# A nanobody interface with heat shock protein 15

Target, heat shock protein 15 from Pseudomonadota: MNGEARQRVDVWLVRARFAKTRAAAARLITEGGVRLEHNGQPRRIEKPAVELAPGDILVLPLRGALRAIRIEALPARRGPAAEARQLYSELDAERLA

Starting nanobody, numbered sequentially along the chain: EVQLVESGGGVVQPGGSLRLSCAASGFIISKQLTYWYRQAAGIERELIARISDAGTAKYVDSVKGRFTISRDNSENTMYLQMNSLRAEDTGLYYCAKERFTVDWERKTIWGQGTLVTVSS

Co-folded model of the target and the binder:
């Protein structure tokens, strides 16, 4: 059980099923141009250890498209896909060229 | 073009009920997070409820237990069922969504609003 107010982005990405492993999550963060918005303040992140909180917005490039998501929960484990879908809310993002 | 159009506002007595509609065009309402806001005279717009693509609804404390957000995907429409209305609920009600541009800018898309007046 994870009752923390924050969670590392690399851990969260694995638990939310955006990556299969911590190493894959770290590569996405270090190579992929990931942006975090906290309290309306966007910033680019490059370190896998950056922490997320509920309400944050994460914008990440996946398979040639931007995905924008709002963090809803910080899970204690990588659960089944249906559980993972409850961890974030999808936002609208324009396609990358 | 992405548009949101609210309807269903009106005048009700305290304790009454009203259902607002938010008709969406140019996008599929069930595929992304959408919001209800309200604005009383002289106050900033206040988020009151939101529903995610997964169907999870969340509410601010002042409306919990009285308001219910829902969707009808065949109509591409979001609803706000408002029960046990109070004078403090009077205001303009807006639905909204966010969109991120290719320049990574966040834009909020608003409807024009529908007026709810709770008076005796």
């Amino acid at each position: 059980m994870n009752g923390e107010a924050r969670q590392r982005v690399d851990v969260w990405l694995v638990r939310a099923r955006f990556a299969k492993t911590r190493a894959a999550a770290a590569r996405l963060i270090t190579e992929g141009g990931v942006r975090l918005e906290h309290n309306g303040q966007p910033r680019r992140i490059e370190k896998p250890a950056v922490e997320l909180a509920p309400g944050d917005i994460l914008v990440l490039p996946l398979r040639g498209a931007l995905r924008a998501i709002r963090i809803e929960a910080l899970p204690a484990r990588r659960g089944p896909a249906a559980e993972a879908r409850q961890l974030y809310s999808e936002l609208d993002a324009e396609r990358l060229a | 073009e992405v548009q949101l159009v609210e309807s269903g506002g009106g005048v009700v007595q305290p304790g009454g009920s009203l259902r607002l509609s938010c008709a969406a065009s140019g996008f599929i309402i069930s595929k992304q997070l959408t919001y209800w806001y309200r604005q009383a005279a002289g106050i900033e717009r206040e988020l009151i409820a939101r529903i995610s693509d997964a169907g999870t609804a969340k509410y601010v404390d002042s409306v919990k237990g009285r308001f219910t957000i829902s969707r009808d995907n065949s109509e591409n429409t979001m609803y706000l069922q408002m029960n046990s209305l109070r004078a403090e609920d009077t205001g303009l009600y807006y639905c909204a969504k966010e969109r991120f541009t290719v320049d990574w800018e966040r834009k909020t898309i608003w409807g024009q609003g529908t007026l709810v007046t709770v008076s005796s």

All structures and binding outcomes here were predicted by computation, with no experimental measurements behind them.

## The binder loops along target residues 85 to 96

With threonine 101 changed to valine in the binder's CDR3, predicted affinity fell, and the starting sequence remained the baseline. Either side chain rested against target Glu94, but neighboring contacts were lost: binder Phe100 with target Ala93, and the packing of binder Val102 against Glu94. Valine has a methyl in place of the threonine hydroxyl, which may have suited this acidic neighborhood less well.

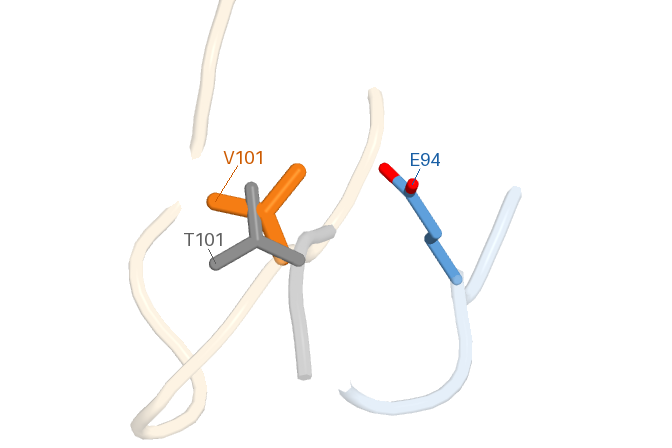
Threonine 101 to valine beside target Glu94, with the old side chain gray, the new one orange and the target blue. Dashes in these pictures mark polar contacts in a single prediction; a bond that most other predictions lack is treated as absent in the text.

For glutamine 32 to tyrosine in CDR1, the model expected binding to rise, and this design became the baseline. Glutamine had lain against target Leu91 and Asp92. Tyrosine kept both and reached Glu90, while binder Val102 gained contact with target Leu96. The broad ring probably covered this stretch better than a flexible amide.

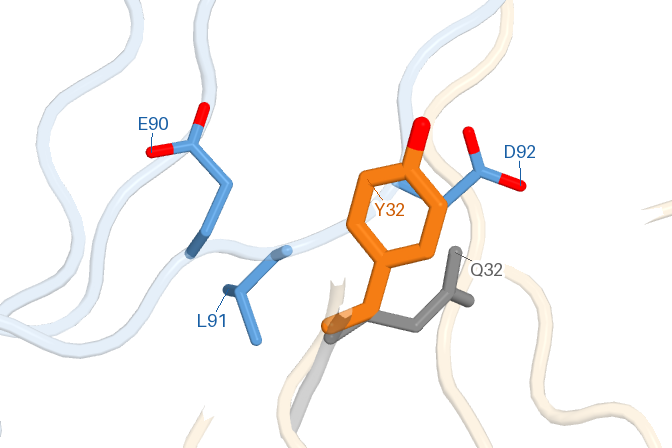
Glutamine 32 to tyrosine, with target Glu90, Leu91 and Asp92.

For the binder carrying alanine 54 to asparagine in CDR2, computed association was favored over the baseline, and the substitution was kept. Alanine had only grazed target Arg85 and Gln86, both helical residues. Asparagine hydrogen-bonded to the Arg85 backbone and settled against Gln86, suggesting that its length and polarity were both useful. Nearby, binder Ser52 exchanged packing for a hydrogen bond to target Ser89, which binder Asp53 now also touched.

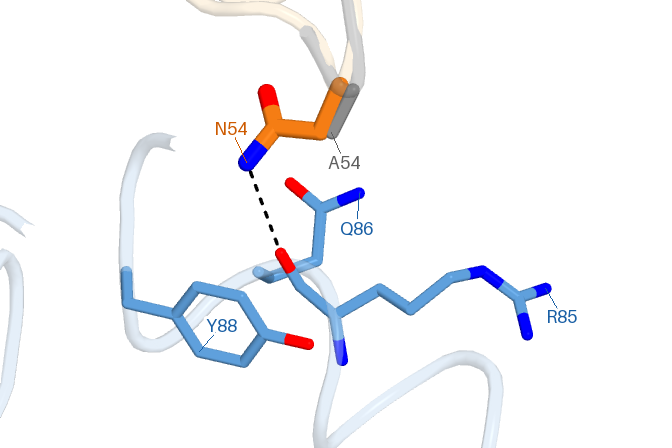
Alanine 54 to asparagine, with target Arg85, Gln86 and Tyr88.

## The center of CDR3

Changing arginine 99 to glutamate greatly weakened predicted affinity, and the baseline stood. Arginine had lain along target Asp92 and Glu94, forming a salt bridge with Asp92. The new binder adopted a different pose, in which Glu99 paired with target Arg85. A carboxylate beside those acidic residues probably made the original arrangement unfavorable.

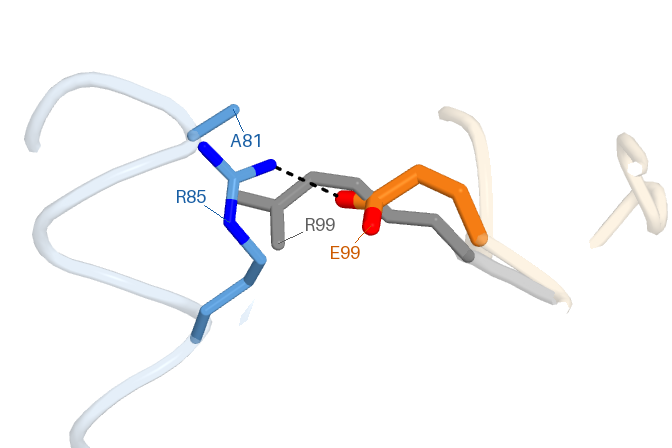
Arginine 99 to glutamate, with the old binder overlaid on the new pose near target Ala81 and Arg85.

The predicted effect of phenylalanine 100 to tyrosine was that binding became neither stronger nor weaker, so phenylalanine stayed. Its ring had occupied a hydrophobic patch formed by target Ile57, Val59, Ala68, Leu91 and Ala93. Tyrosine gained a hydrogen bond to target Glu37 but lost Leu91, while the backbone hydrogen bonds to target Asp92 and Glu94 persisted. The gain and loss may have canceled.

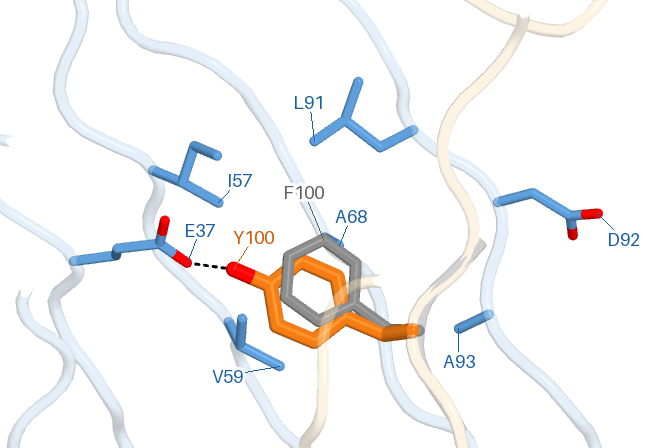
Phenylalanine 100 to tyrosine, with target Glu37, Ile57, Val59, Ala68 and Leu91.

With arginine 99 changed to phenylalanine, modelled affinity stayed where it was, and arginine was retained. The ring lay along target Asp92, Ala93 and Glu94 without a salt bridge, and binder Thr101 lost contact with Glu94. Set beside the glutamate design, this suggested that packing could stand in for the ion pair, and that avoiding negative charge mattered more than supplying positive charge.

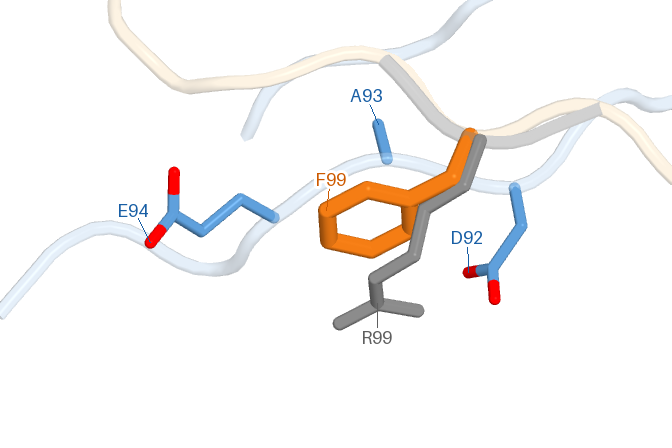
Arginine 99 to phenylalanine, with target Asp92, Ala93 and Glu94.

## The contacts around the central patch

For tyrosine 32 to asparagine, the model expected binding to fall, and the design was set aside. In the current baseline, tyrosine covered target Glu90, Leu91 and Asp92 and also hydrogen-bonded to Asp92. Asparagine offered only a hydrogen bond to the Asp92 backbone, which apparently could not replace the surface covered by the ring.

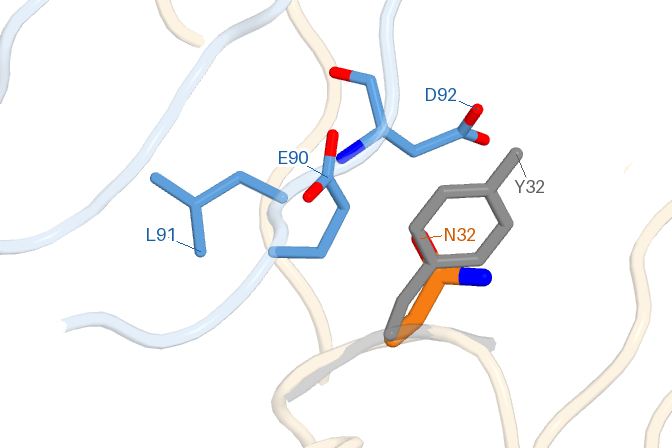
Tyrosine 32 to asparagine, with target Glu90, Leu91 and Asp92.

For the binder carrying serine 52 to asparagine in CDR2, predicted association was on par with the baseline, which kept serine. Both residues hydrogen-bonded to target Ser89, and asparagine also pressed against it. However, binder Asp53 lost its contact with Ser89, and binder Thr56 its hydrogen bond to target Gln86. The larger residue seemed merely to redistribute the loop's contacts.

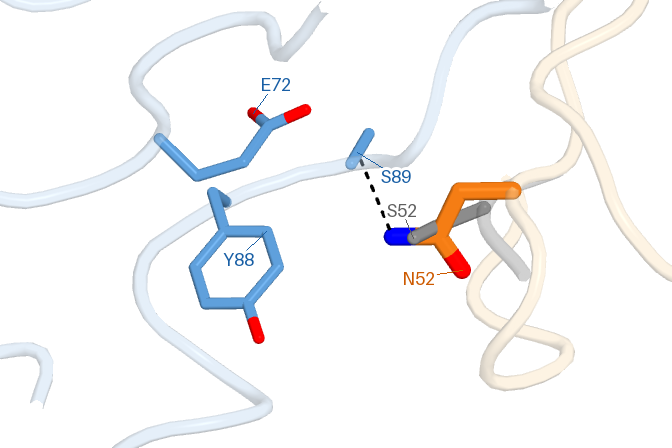
Serine 52 to asparagine, with target Glu72, Tyr88 and Ser89.

Changing arginine 106 to lysine in CDR3 left computed affinity as it was, and the substitution was not adopted. Arginine had touched target Glu37 and Ile57 and formed a salt bridge with Glu37. Lysine preserved only the salt bridge, suggesting that charge counted for more here than the shape of the guanidinium group.

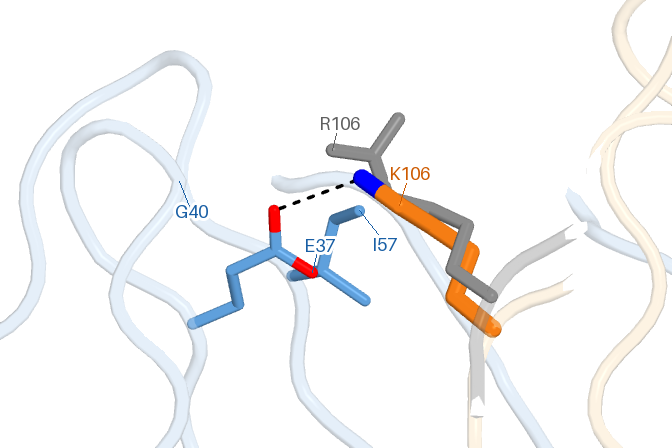
Arginine 106 to lysine, with target Glu37, Gly40 and Ile57.

The expected effect of tyrosine 35 to serine in CDR1 was no real change in binding, and the baseline was kept. Tyrosine had only brushed target Arg70 and Leu91, and serine made no persistent contact. Unlike the ring at position 32, this one appeared to contribute little to the interface.

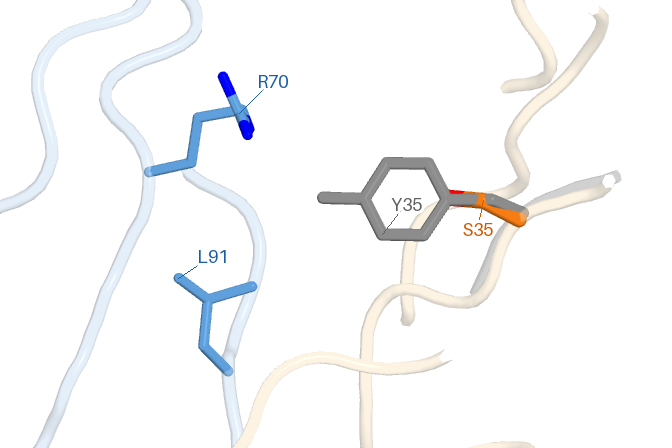
Tyrosine 35 to serine, with target Arg70 and Leu91.

With tyrosine 32 returned to glutamine, predicted affinity fell, so tyrosine stayed. Glutamine touched only target Asp92, giving up the hydrogen bond to it and the contacts with Glu90 and Leu91. Binder Arg99 also lost contact with target Glu94. Both amides had now fared worse than tyrosine, pointing to the value of a broad side chain.

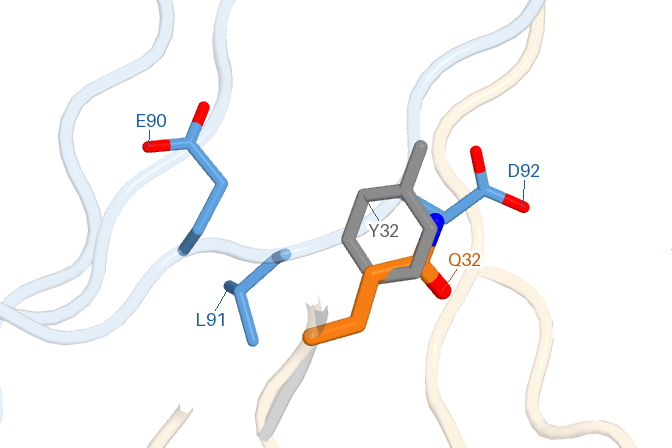
Tyrosine 32 to glutamine, with target Glu90, Leu91 and Asp92.

## CDR3 against the target's strands

For tryptophan 104 to arginine, the model expected binding to rise, and this design became the baseline. Tryptophan had rested on target Gly33, Arg35, Val59 and Leu66. Arginine kept all of these and added a hydrogen bond to the Gly33 backbone. Its long aliphatic stem probably replaced the ring's packing while its polar end supplied a donor, a useful exchange despite the positive charge of target Arg35 nearby.

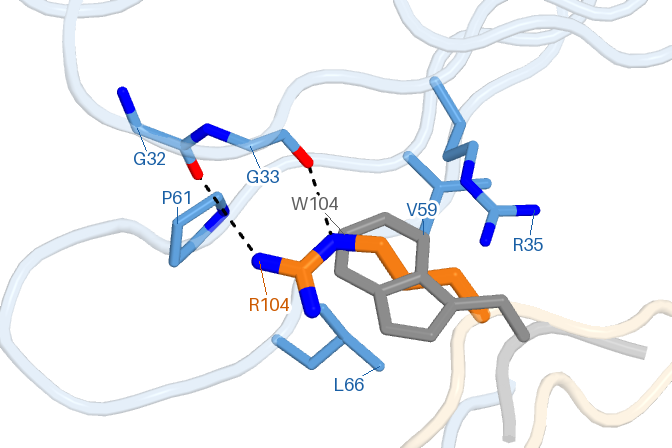
Tryptophan 104 to arginine, with target Gly33, Arg35, Val59 and Leu66.

For the binder carrying arginine 106 to tyrosine, computed association was strongly disfavored, and the baseline stood. Tyrosine scarcely reached target Glu37, and the salt bridge disappeared. Binder Tyr32 lost its hydrogen bond to target Asp92, and binder Asn54 and Thr101 lost packing contacts. New salt bridges, from binder Glu98 to target Arg70 and binder Arg99 to target Glu94, did not compensate. Since lysine had been tolerated, loss of the positive charge was the likeliest cause.

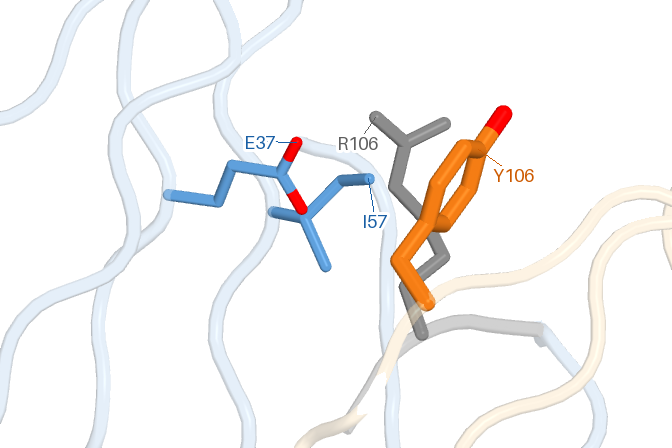
Arginine 106 to tyrosine, with target Glu37 and Ile57.

Changing phenylalanine 100 to tyrosine, now alongside binder Arg104, again left predicted affinity unchanged and was not carried forward. As before, the residue gained a hydrogen bond to target Glu37, lost target Leu91 and kept its backbone pairing. The exchange thus appeared neutral with either tryptophan or arginine at position 104.

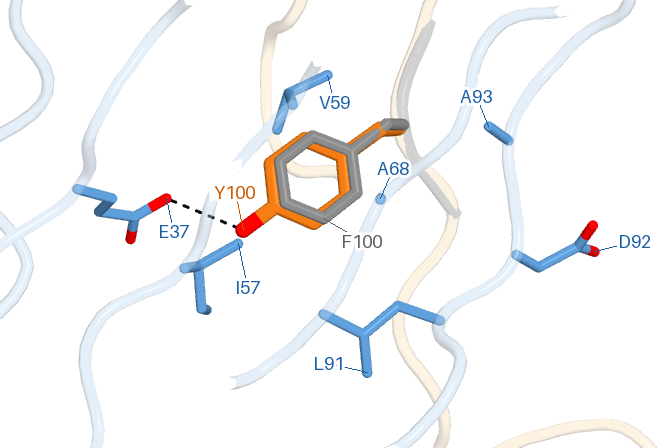
Phenylalanine 100 to tyrosine, with target Glu37, Ile57, Val59, Leu91 and Ala93.

The predicted effect of glutamate 98 to arginine was that binding became much weaker, so glutamate stayed. Glutamate had made only glancing contact with target Ile57, Leu91 and Asp92, as arginine did with Glu37, Ile57 and Asp92. These direct contacts did not explain so large a loss. Elsewhere, hydrogen bonds vanished from binder Tyr32, Val102 and Arg104 to target Asp92, Glu94 and Gly33, respectively. Another cation between binder Lys97 and Arg99 may have disturbed the loop's shape.

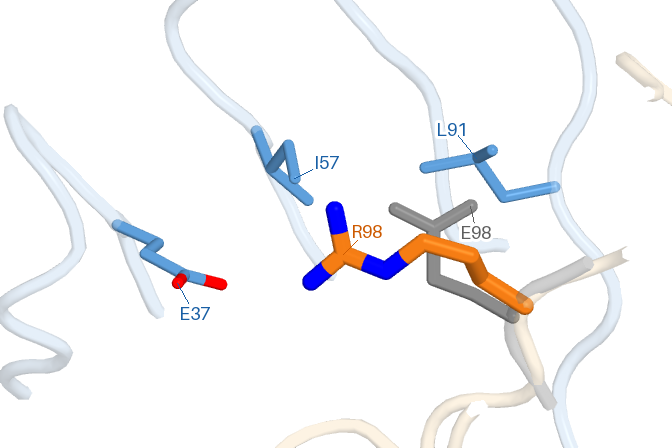
Glutamate 98 to arginine, with target Glu37, Ile57 and Leu91.

## Side chains along the target's C-terminal segment

With valine 102 changed to lysine in CDR3, modelled affinity held steady, and valine was retained. The backbone hydrogen bond to target Glu94 survived, while packing shifted from target Glu94 and Leu96 to Arg95 and Leu96. Tolerance of such different residues suggested that this position worked largely through its main chain.

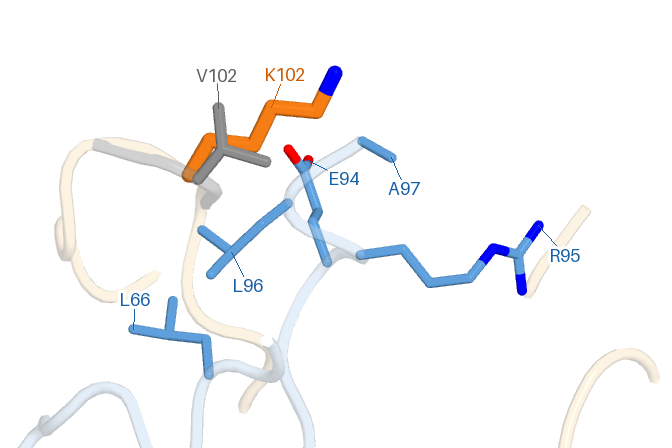
Valine 102 to lysine, with target Glu94, Arg95 and Leu96.

For tyrosine 32 to phenylalanine, the model expected binding to hold, and the baseline kept tyrosine. Phenylalanine covered the same target residues, Glu90, Leu91 and Asp92, without the hydrogen bond to Asp92. Because only the hydroxyl had been removed, the comparison implied that the ring supplied most of tyrosine's advantage over the amides.

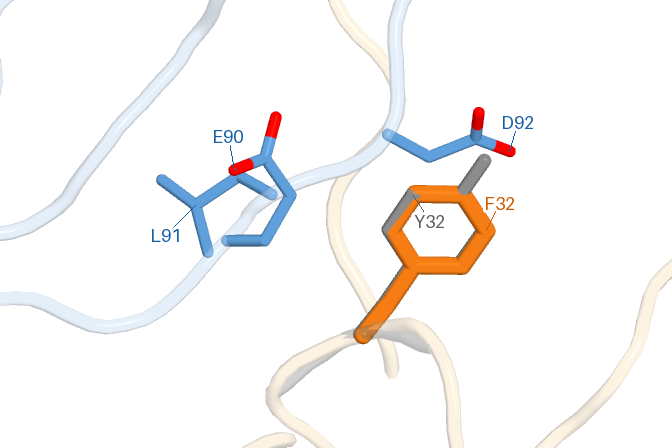
Tyrosine 32 to phenylalanine, with target Glu90, Leu91 and Asp92.

For the binder carrying phenylalanine 100 to leucine, predicted association was disfavored relative to the baseline, and phenylalanine stayed. Leucine kept the backbone pairing and touched target Val59, Ala68 and Ala93, but no longer reached Ile57 or Leu91. Binder Tyr32 and Arg104 also lost their hydrogen bonds, and Thr101 its packing. A smaller hydrophobic group apparently could not span the patch as either aromatic ring had.

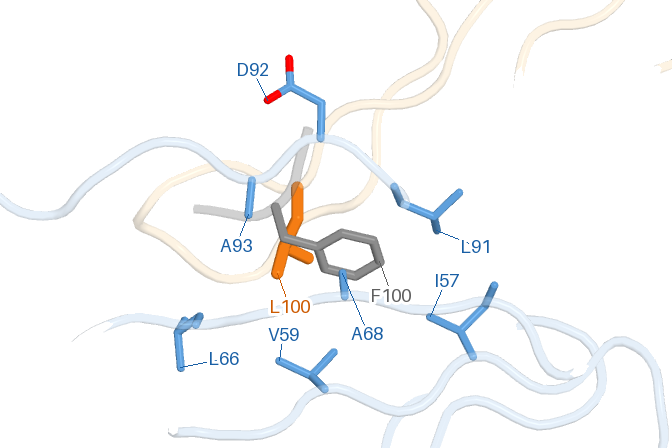
Phenylalanine 100 to leucine, with target Ile57, Val59, Ala68, Leu91 and Ala93.

## The interface as a whole

The best design combined glutamine 32 to tyrosine, alanine 54 to asparagine and tryptophan 104 to arginine. Its predicted binding was far better than that of the starting nanobody, and its interface was modelled with confidence.

Its sequence: EVQLVESGGGVVQPGGSLRLSCAASGFIISKYLTYWYRQAAGIERELIARISDNGTAKYVDSVKGRFTISRDNSENTMYLQMNSLRAEDTGLYYCAKERFTVDRERKTIWGQGTLVTVSS

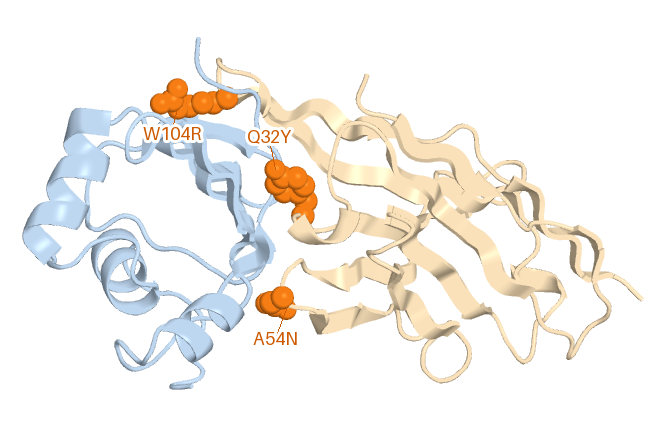
The whole final complex, with the target pale blue, the binder pale orange and the side chains that differ from the start as orange spheres.

The predictions favored a binder that followed the target's C-terminal segment with backbone hydrogen bonds, from Leu33 to target Glu90, Phe100 to target Asp92 and Glu94, and Val102 to target Glu94. Around these they favored aromatic rings at binder positions 32 and 100, where phenylalanine and tyrosine served about equally. Asparagine at 54 and arginine at 104 added hydrogen bonds to the target's backbone, and position 106 called for arginine or lysine opposite target Glu37. Salt bridges from binder Arg50 and Lys58 to target Glu72, and from binder Lys97 to target Asp92, were present in the best design, but those positions were never varied.

Binder positions 35, 52 and 102 tolerated the substitutions tried, and 99 accepted phenylalanine. The predictions disfavored amides at 32, leucine at 100 and valine at 101. The heaviest penalties all accompanied changes of charge: an acid at 99, loss of the cation at 106, and arginine in place of Glu98, a residue that itself hardly met the target.